# Side-chain and backbone requirements of a minibinder against a thioesterase domain

An exposed β-strand presents a binder with a mixed chemical problem: its backbone offers directional hydrogen bonds, while its side chains offer both nonpolar surface and polar groups that are costly to bury unpaired. The target here, a thioesterase domain-containing protein from Hyphomonadaceae, has such a strand between a helix and the face of a sheet.

Target sequence: MTATATLQADEKLALDLMAAIRTAAETLCVPSHVDLVSVTVDVSARIEDASKASFESRIDRRTRTILFAGGSATVNGTIVMTATAVYSIRPA

The starting design is a minibinder of 86 residues: QLFDFNILAFRAINFEFYKSLSPEERELLREHYREQFGEDFELEFDEEEKEVLIRLRADEDEEVRPFNFRYGDDDRGFGLIFRVRR

Structure prediction before any mutation:
């Protein structure tokens, strides 16, 4: 069992990217709620310092019940990580 | 040091959520996973636990690294799967 006190740079960046995507998802779906179903993260470059990343998020598709979303993390002008996520949409 | 891999974080899909989906929505969900994993995934229904599981057919090169993601209260966590690609 591994404590979460120390995260590798890729893990920290993935969590930050997921947070950015969730914020976009929550904003779009107000007053409904979103619940994470799954997320896939692709790492495409070495991540030396996650604190320098900038994030972009996007909404790919929305139905009444499902939201498909994603995003990317960029360091020094290079995309180092992308993610795709599925949320359930739950009425308020 | 591998730079071309996937991380999957997933939870068992809530059964009531899955049941609320139209057939079309279920297909969109399957297409989403198919785009990511090809034919290596399967949705399995667990009637006793009221869950729909995403099962991935792992090959011997895949590395699974446990990773707890705190989300809301603490009754459920996520597993992360690092898929190493050749």

Initially, the binder's first strand pairs with target Val39 and Val41. Its helices cover the sheet around target Ile66, Phe68 and Val86, and its fourth strand meets the helix bearing target Asp10, Glu11 and Met18. All structures and changes in binding described here are computational predictions, not measurements. Each mutant is made from and compared with the working design, the best one at that point.

## 1. Arg11Met and Gly77Val

Binder Arg11, in the first strand, grazes target Leu36 and Val37, while Gly77, in the fifth, has no stable contact. Predicted affinity rises, and both mutations are kept. Met11 rests against target Ser38, and the binder shifts, giving up its first-strand hydrogen bonds to target Val39 and Val41 as its Leu80 reaches target Met18 and Val39. Removing a charge near nonpolar residues may help, although neither mutation is tested alone.

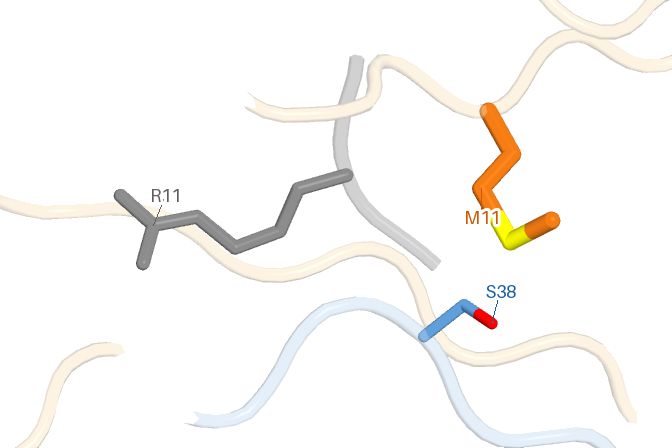
Arg11Met near target Ser38, with the old binder overlaid on the new pose, the old side chain gray, the new one orange and target residues blue. Dashes in these pictures mark polar contacts in a single prediction; the text follows the consensus of the predictions, so the two can differ.

## 2. Leu29Pro and Phe82Tyr

Leu29, in the binder's second helix, contacts target Phe68 and Val86; Phe82, in its fifth strand, lies against target Asp10, Glu11, Ala14, Val41 and Val43. The mutant ranks far worse and is discarded. Of these target partners, Pro29 retains only Phe68 and Tyr82 only Val43. Proline probably distorts the helix, and the added hydroxyl may fit poorly between the target's helix and strand.

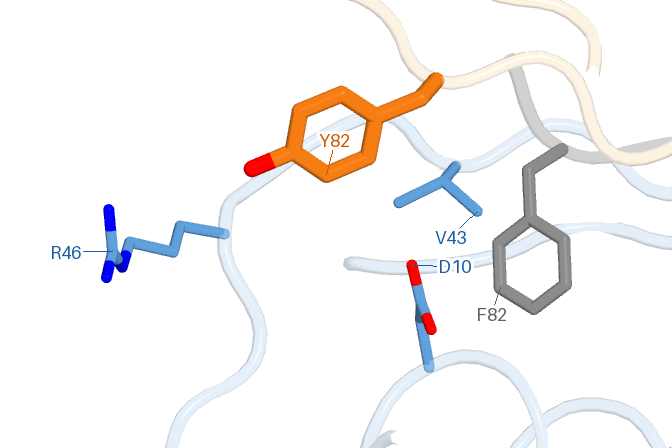
Phe82Tyr with target Asp10, Val43 and Arg46, the old binder overlaid on the new pose.

## 3. Leu21Val and Tyr71Trp

The binder's loop residue Leu21 touches target Ile66, whereas Tyr71, in the fourth strand, has no persistent partner. The pair is expected to hurt binding and is dropped. Yet Val21 still touches target Ile66, and Trp71 gains target Met18, Ala19, Arg22 and Leu36. The contacts do not explain the decline.

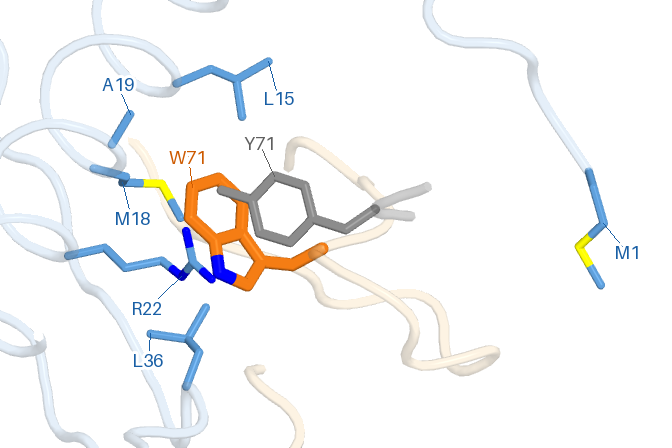
Tyr71Trp with target Leu15, Met18, Ala19, Arg22 and Leu36.

## 4. Leu29Met and Ile81Phe

Binder Leu29 sits on target Phe68 and Val86, and Ile81, in the fifth strand, forms backbone hydrogen bonds with target Val39 and Val41. The ranking is about the same, so the working design stands. Met29 keeps both partners and adds target Ile66, while Phe81 loses the bond to target Val39. Flexible, nonpolar methionine seems an acceptable substitute for leucine, though opposing effects could be cancelling.

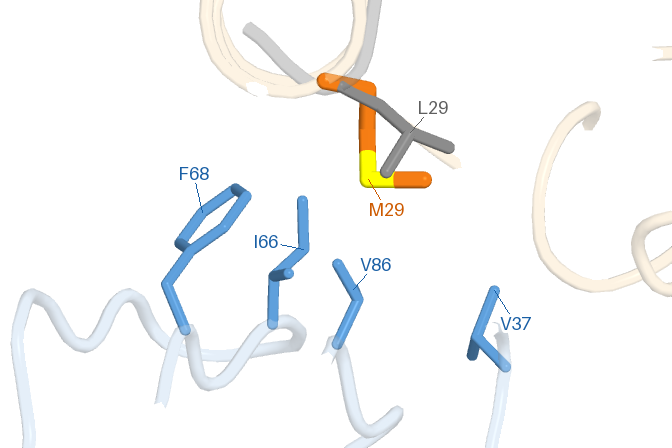
Leu29Met with target Val37, Ile66, Phe68 and Val86.

## 5. Arg70Lys and Gly79Leu

Arg70, in the binder's fourth strand, only brushes target Met1 and Thr2, as Gly79, in the fifth, does target Val39. Predicted affinity is essentially unchanged, and neither mutation is adopted. Lys70 remains marginally in touch with target Met1, and Leu79 finds no lasting contact. Both side chains appear peripheral in this pose.

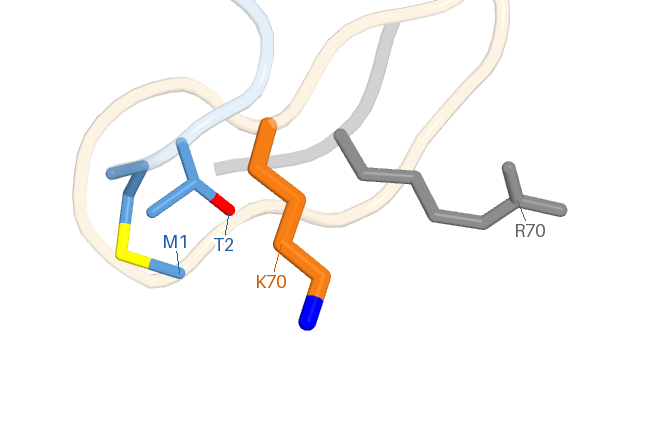
Arg70Lys beside target Met1 and Thr2.

## 6. Tyr33Asn and Arg65His

Tyr33, in the binder's second helix, leans on and hydrogen-bonds to target Ser38. Arg65, in its fourth strand, forms a hydrogen bond with target Gln8 and a salt bridge with target Asp10. By the model, this mutant is far less likely to bind, and it is rejected. No reliable pose emerges. Both replacements are shorter, and histidine is mostly neutral, so the loss of either polar anchor could be responsible.

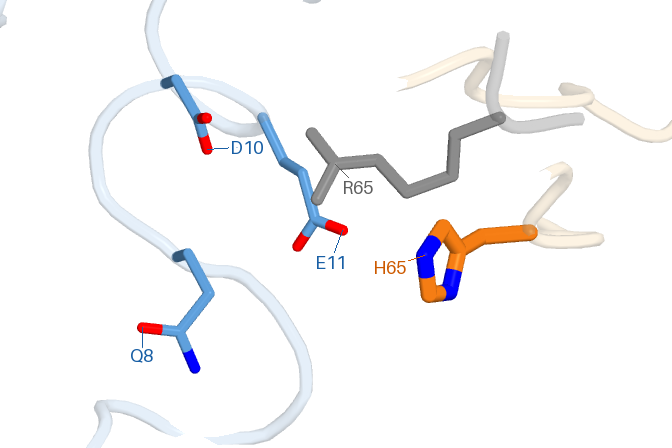
Arg65His with target Gln8, Asp10 and Glu11.

## 7. Leu53Val and Pro66Val

Neither Leu53, in the binder's third strand, nor Pro66, in its fourth, contacts the target consistently. The mutant ranks better and becomes the working design. The valines make no steady contact either, but binder Phe17 and Leu21 now meet target Thr65, while Phe67 and Phe69 lose target Leu7 and Met18. The benefit may be indirect: valine favors β-structure and supplies the backbone NH that proline lacks.

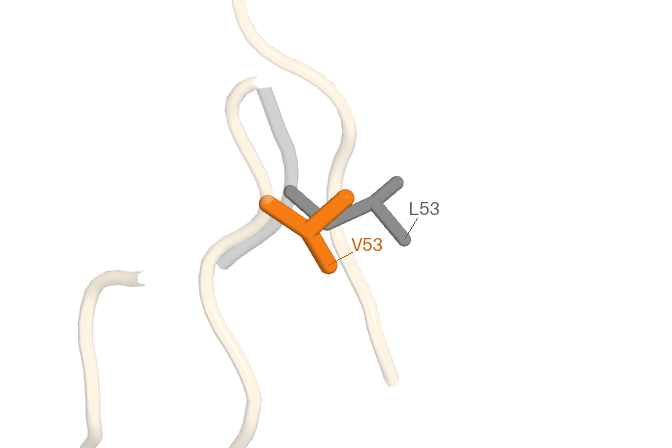
Leu53Val, with no target residue near enough to draw.

## 8. Ile13Val and Ile81Val

Ile13, in the binder's first strand, contacts target Val37; Ile81 pairs with the backbone of target Val39 and Val41 and touches target Thr40. Predicted binding hardly changes, and the mutant is set aside. Val13 now only skims its partner, whereas Val81 preserves the isoleucine's interactions. Position 81 seems to act mainly through its backbone, which trimming a methyl group leaves intact.

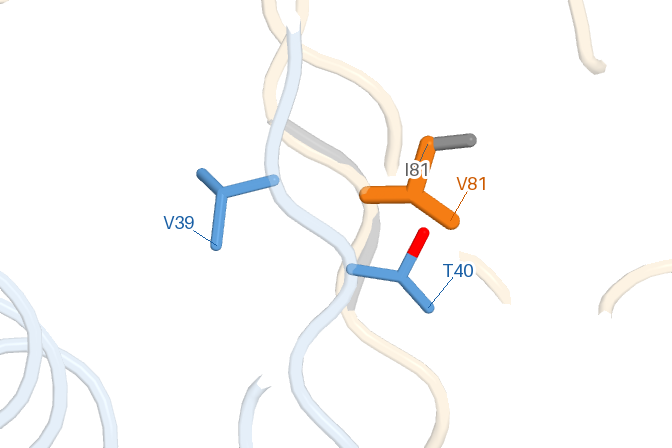
Ile81Val beside target Val39 and Thr40.

## 9. Phe17Met and Leu80Asn

Phe17, in the binder's first helix, spans target Val37, Thr65, Ile66 and Ser88, and Leu80, in its fifth strand, meets target Met18 and Val39. Predicted affinity falls, so neither mutation is retained. In a shifted pose, Met17 reaches only target Val37 and Asn80 has no stable partner. Losing a broad ring and making a nonpolar contact residue polar could each weaken the packing.

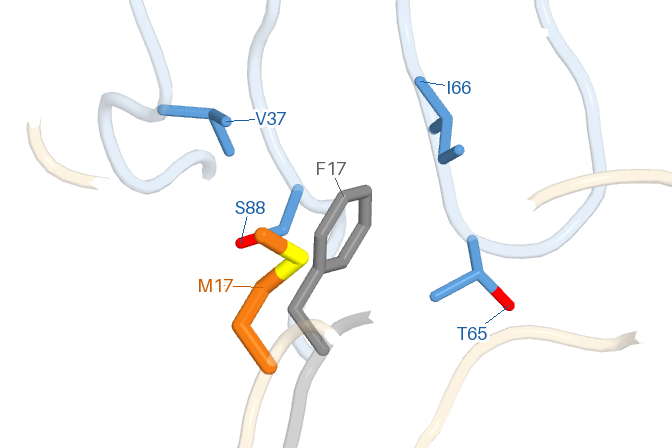
Phe17Met with target Val37, Thr65, Ile66 and Ser88.

## 10. Phe78Gln and Arg85Lys

In the binder's fifth strand, Phe78 covers target Leu36 and Val37, and Arg85 scarcely reaches target Val43. The mutant ranks worse and is not pursued. Gln78 holds only target Leu36, while Lys85 is as marginal as the arginine. Exchanging a ring for an amide on a nonpolar patch is the likelier cause.

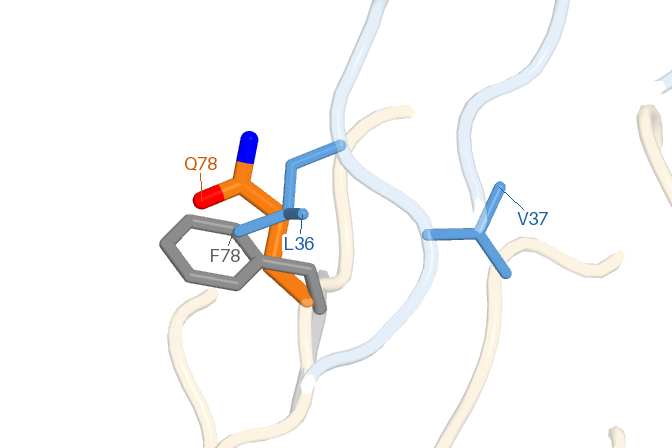
Phe78Gln beside target Leu36 and Val37.

## 11. Ala12Pro and Phe82Arg

Ala12, in the binder's first strand, lightly touches target Val37, and Phe82 nestles against target Glu11, Ala14 and Val41. These mutations are expected to hurt and are left behind. Pro12 remains marginal. Arg82 bonds to the backbone of target Val41 and Val43 and forms a salt bridge with target Asp42, but the pose moves and binder Gly79 loses its backbone bonds to target Val37 and Val39. The new polar interactions may not repay the lost aromatic packing, or proline may disrupt its own strand.

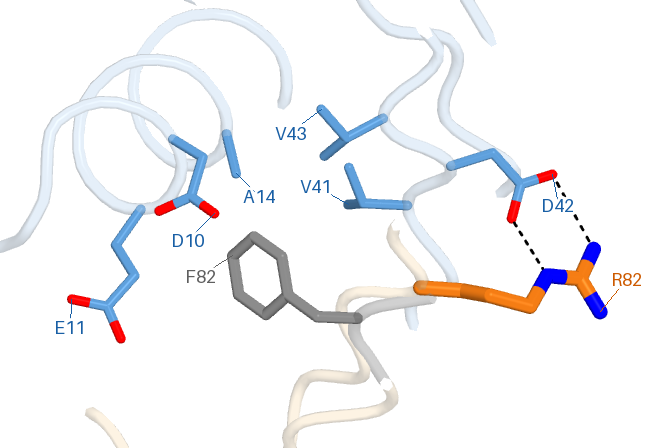
Phe82Arg with target Asp10, Glu11, Ala14, Val41, Asp42 and Val43.

## 12. Ile13Ser and Leu29Ser

Binder Ile13 and Leu29 rest on target Val37 and Val86, respectively. Predicted affinity falls sharply, and the working design is unchanged. The binder repositions, with Ser13 disengaged and Ser29 just grazing target Ile66 and Phe68. Serine is probably too small and polar for these surfaces, whereas the earlier mutants carrying nonpolar Val13 or Met29 hold their rank.

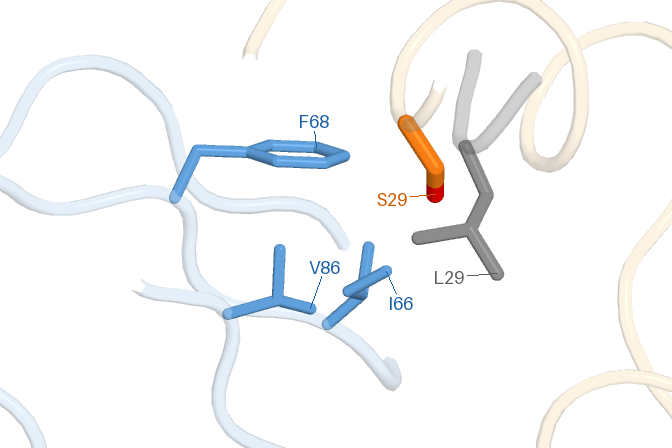
Leu29Ser with target Ile66, Phe68 and Val86.

## 13. Leu29Ile and Gln36His

In the binder's second helix, Leu29 contacts target Val86, while Gln36 hydrogen-bonds to target Thr40 and lies against both it and Thr84. This mutant ranks far worse and is abandoned. Ile29 meets target Ile66 and Phe68 instead, and His36 keeps only target Thr84. Binder Phe17 also loses target Thr65 and Ile66. A β-branched residue may sit awkwardly in the helix, and histidine may be unable to reproduce glutamine's hydrogen bond.

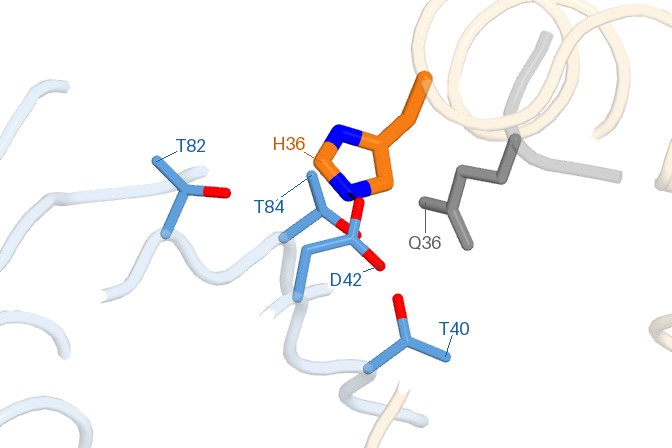
Gln36His with target Thr40, Asp42, Thr82 and Thr84.

## 14. Gln36Ser and Arg83Trp

Binder Gln36 engages target Thr40 and Thr84. Arg83, in the fifth strand, pairs with the backbone of target Val41 and Val43 and forms a salt bridge with target Asp42. The model finds the mutant less likely to bind, and it is dropped. Ser36 touches target Thr40 without a hydrogen bond, and Trp83 has no sustained contact. Either loss of polar pairing could account for the result.

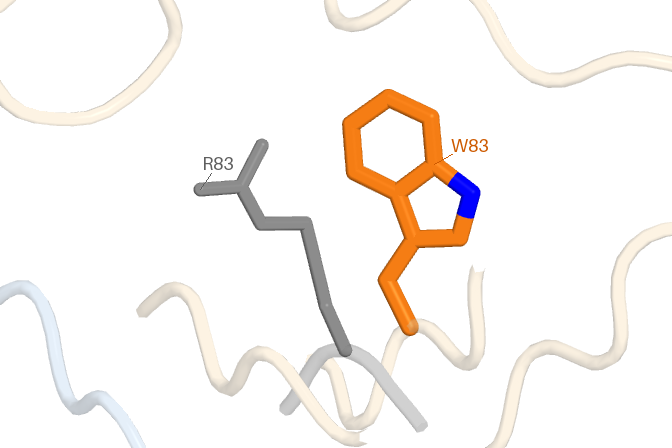
Arg83Trp, with the old binder overlaid on the new pose and no target residue near enough to draw.

## 15. Phe37Leu and Leu80Ile

Phe37, in the binder's second helix, makes glancing contact with target Thr40, and Leu80 lies against target Met18 and Val39. Predicted affinity rises, and both mutations enter the working design. The new residues keep the same partners. Binder Gln36 gains a hydrogen bond to target Thr84, although some packing around target Thr63 and Thr65 is lost. The smaller Leu37 may let its neighbor adjust, and isoleucine may stabilize the strand.

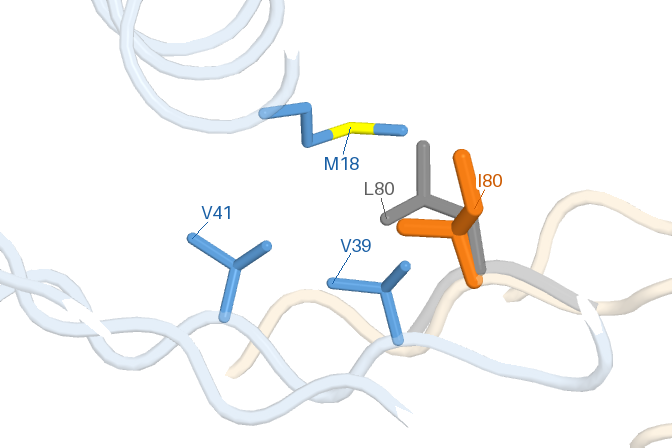
Leu80Ile with target Met18, Val39 and Val41.

## 16. Gly79Ser and Ile81Val

Binder Gly79 makes backbone hydrogen bonds with target Val37 and Val39, and Ile81 with target Val39 and Val41. The mutant ranks about level with the working design, which is retained. All these bonds survive, and Val81 also touches target Thr40. As with the earlier substitutions at these positions, side-chain identity appears to matter little.

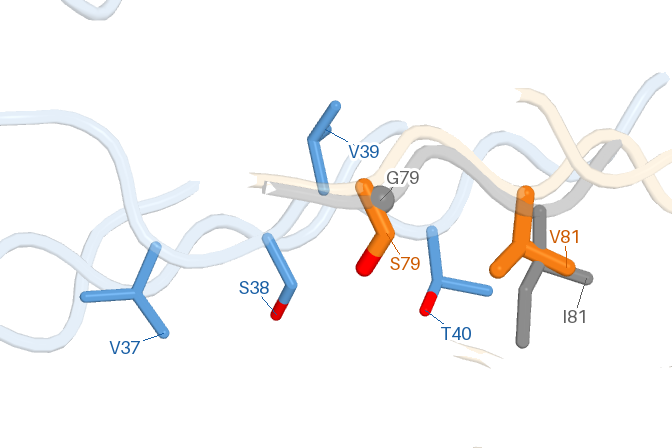
Ile81Val and Gly79Ser along target Val37, Ser38, Val39 and Thr40.

## 17. Tyr71Arg and Gly79Ser

Binder Tyr71 has no regular target contact, while Gly79 pairs with target Val37 and Val39. The combination is expected to hurt and is not kept. Arg71 likewise finds no partner and Ser79 maintains the pairing, but binder Arg65 loses its links to target Gln8 and Glu11. Because Gly79Ser is tolerated in the preceding mutant, an indirect effect of Tyr71Arg is the more plausible cause.

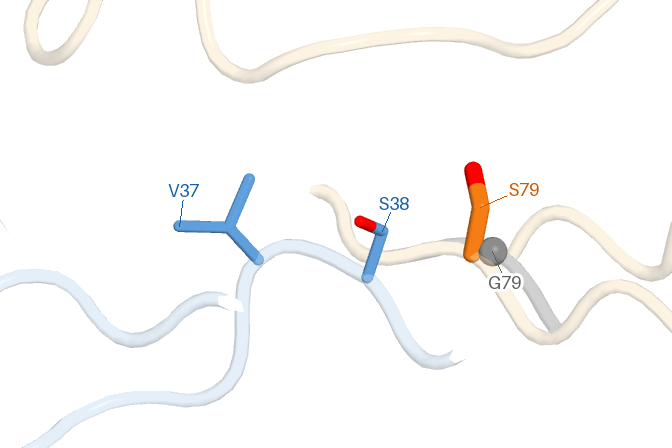
Gly79Ser beside target Val37 and Ser38.

## The final design and what the site favors

The best design overall is mutant 15, which carries Arg11Met, Phe37Leu, Leu53Val, Pro66Val, Gly77Val and Leu80Ile. It ranks far better than the starting design, and its interface is predicted with confidence.

Final sequence: QLFDFNILAFMAINFEFYKSLSPEERELLREHYREQLGEDFELEFDEEEKEVVIRLRADEDEEVRVFNFRYGDDDRVFGIIFRVRR

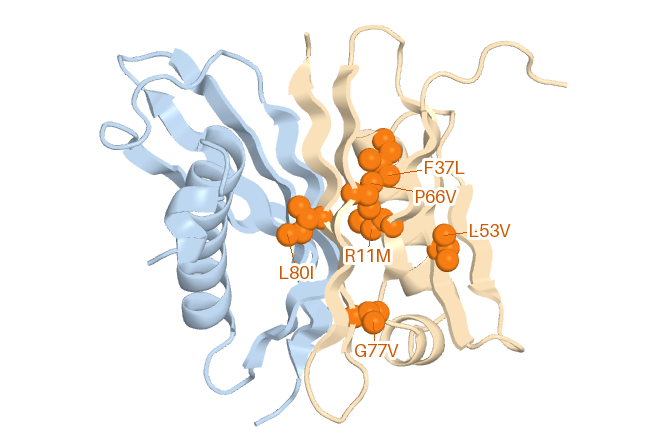
The final complex, with the target pale blue, the binder pale orange and side chains that differ from the start as orange spheres.

The predictions favor a binder whose fifth strand pairs with target Val37 to Val43 through the backbone of positions 79, 81 and 83. Positions 79 and 81 accept several side chains. Around them, the preferred binder residues are Phe78 over target Leu36 and Val37, an aliphatic residue at 80 against target Met18 and Val39, Phe82 against target Ala14 and Val41, and Arg83 opposite target Asp42.

On the sheet face, the model favors nonpolar cover for target Val37, Ile66, Phe68 and Val86: isoleucine or valine at binder position 13, phenylalanine at 17, and leucine or methionine at 29. Long polar side chains complete the interface, with binder Tyr33 reaching target Ser38, Gln36 reaching target Thr40 or Thr84, and Arg65 reaching target Gln8, Asp10 and Glu11. Valines in the binder's strands accompany gains even without steady target contact.

Since the mutations come in pairs, each assignment remains an inference. With that limit, the predictions argue against polar replacements at the nonpolar contacts, shortened polar anchors, new prolines in helices or strands, and tryptophan or arginine in place of binder Tyr71.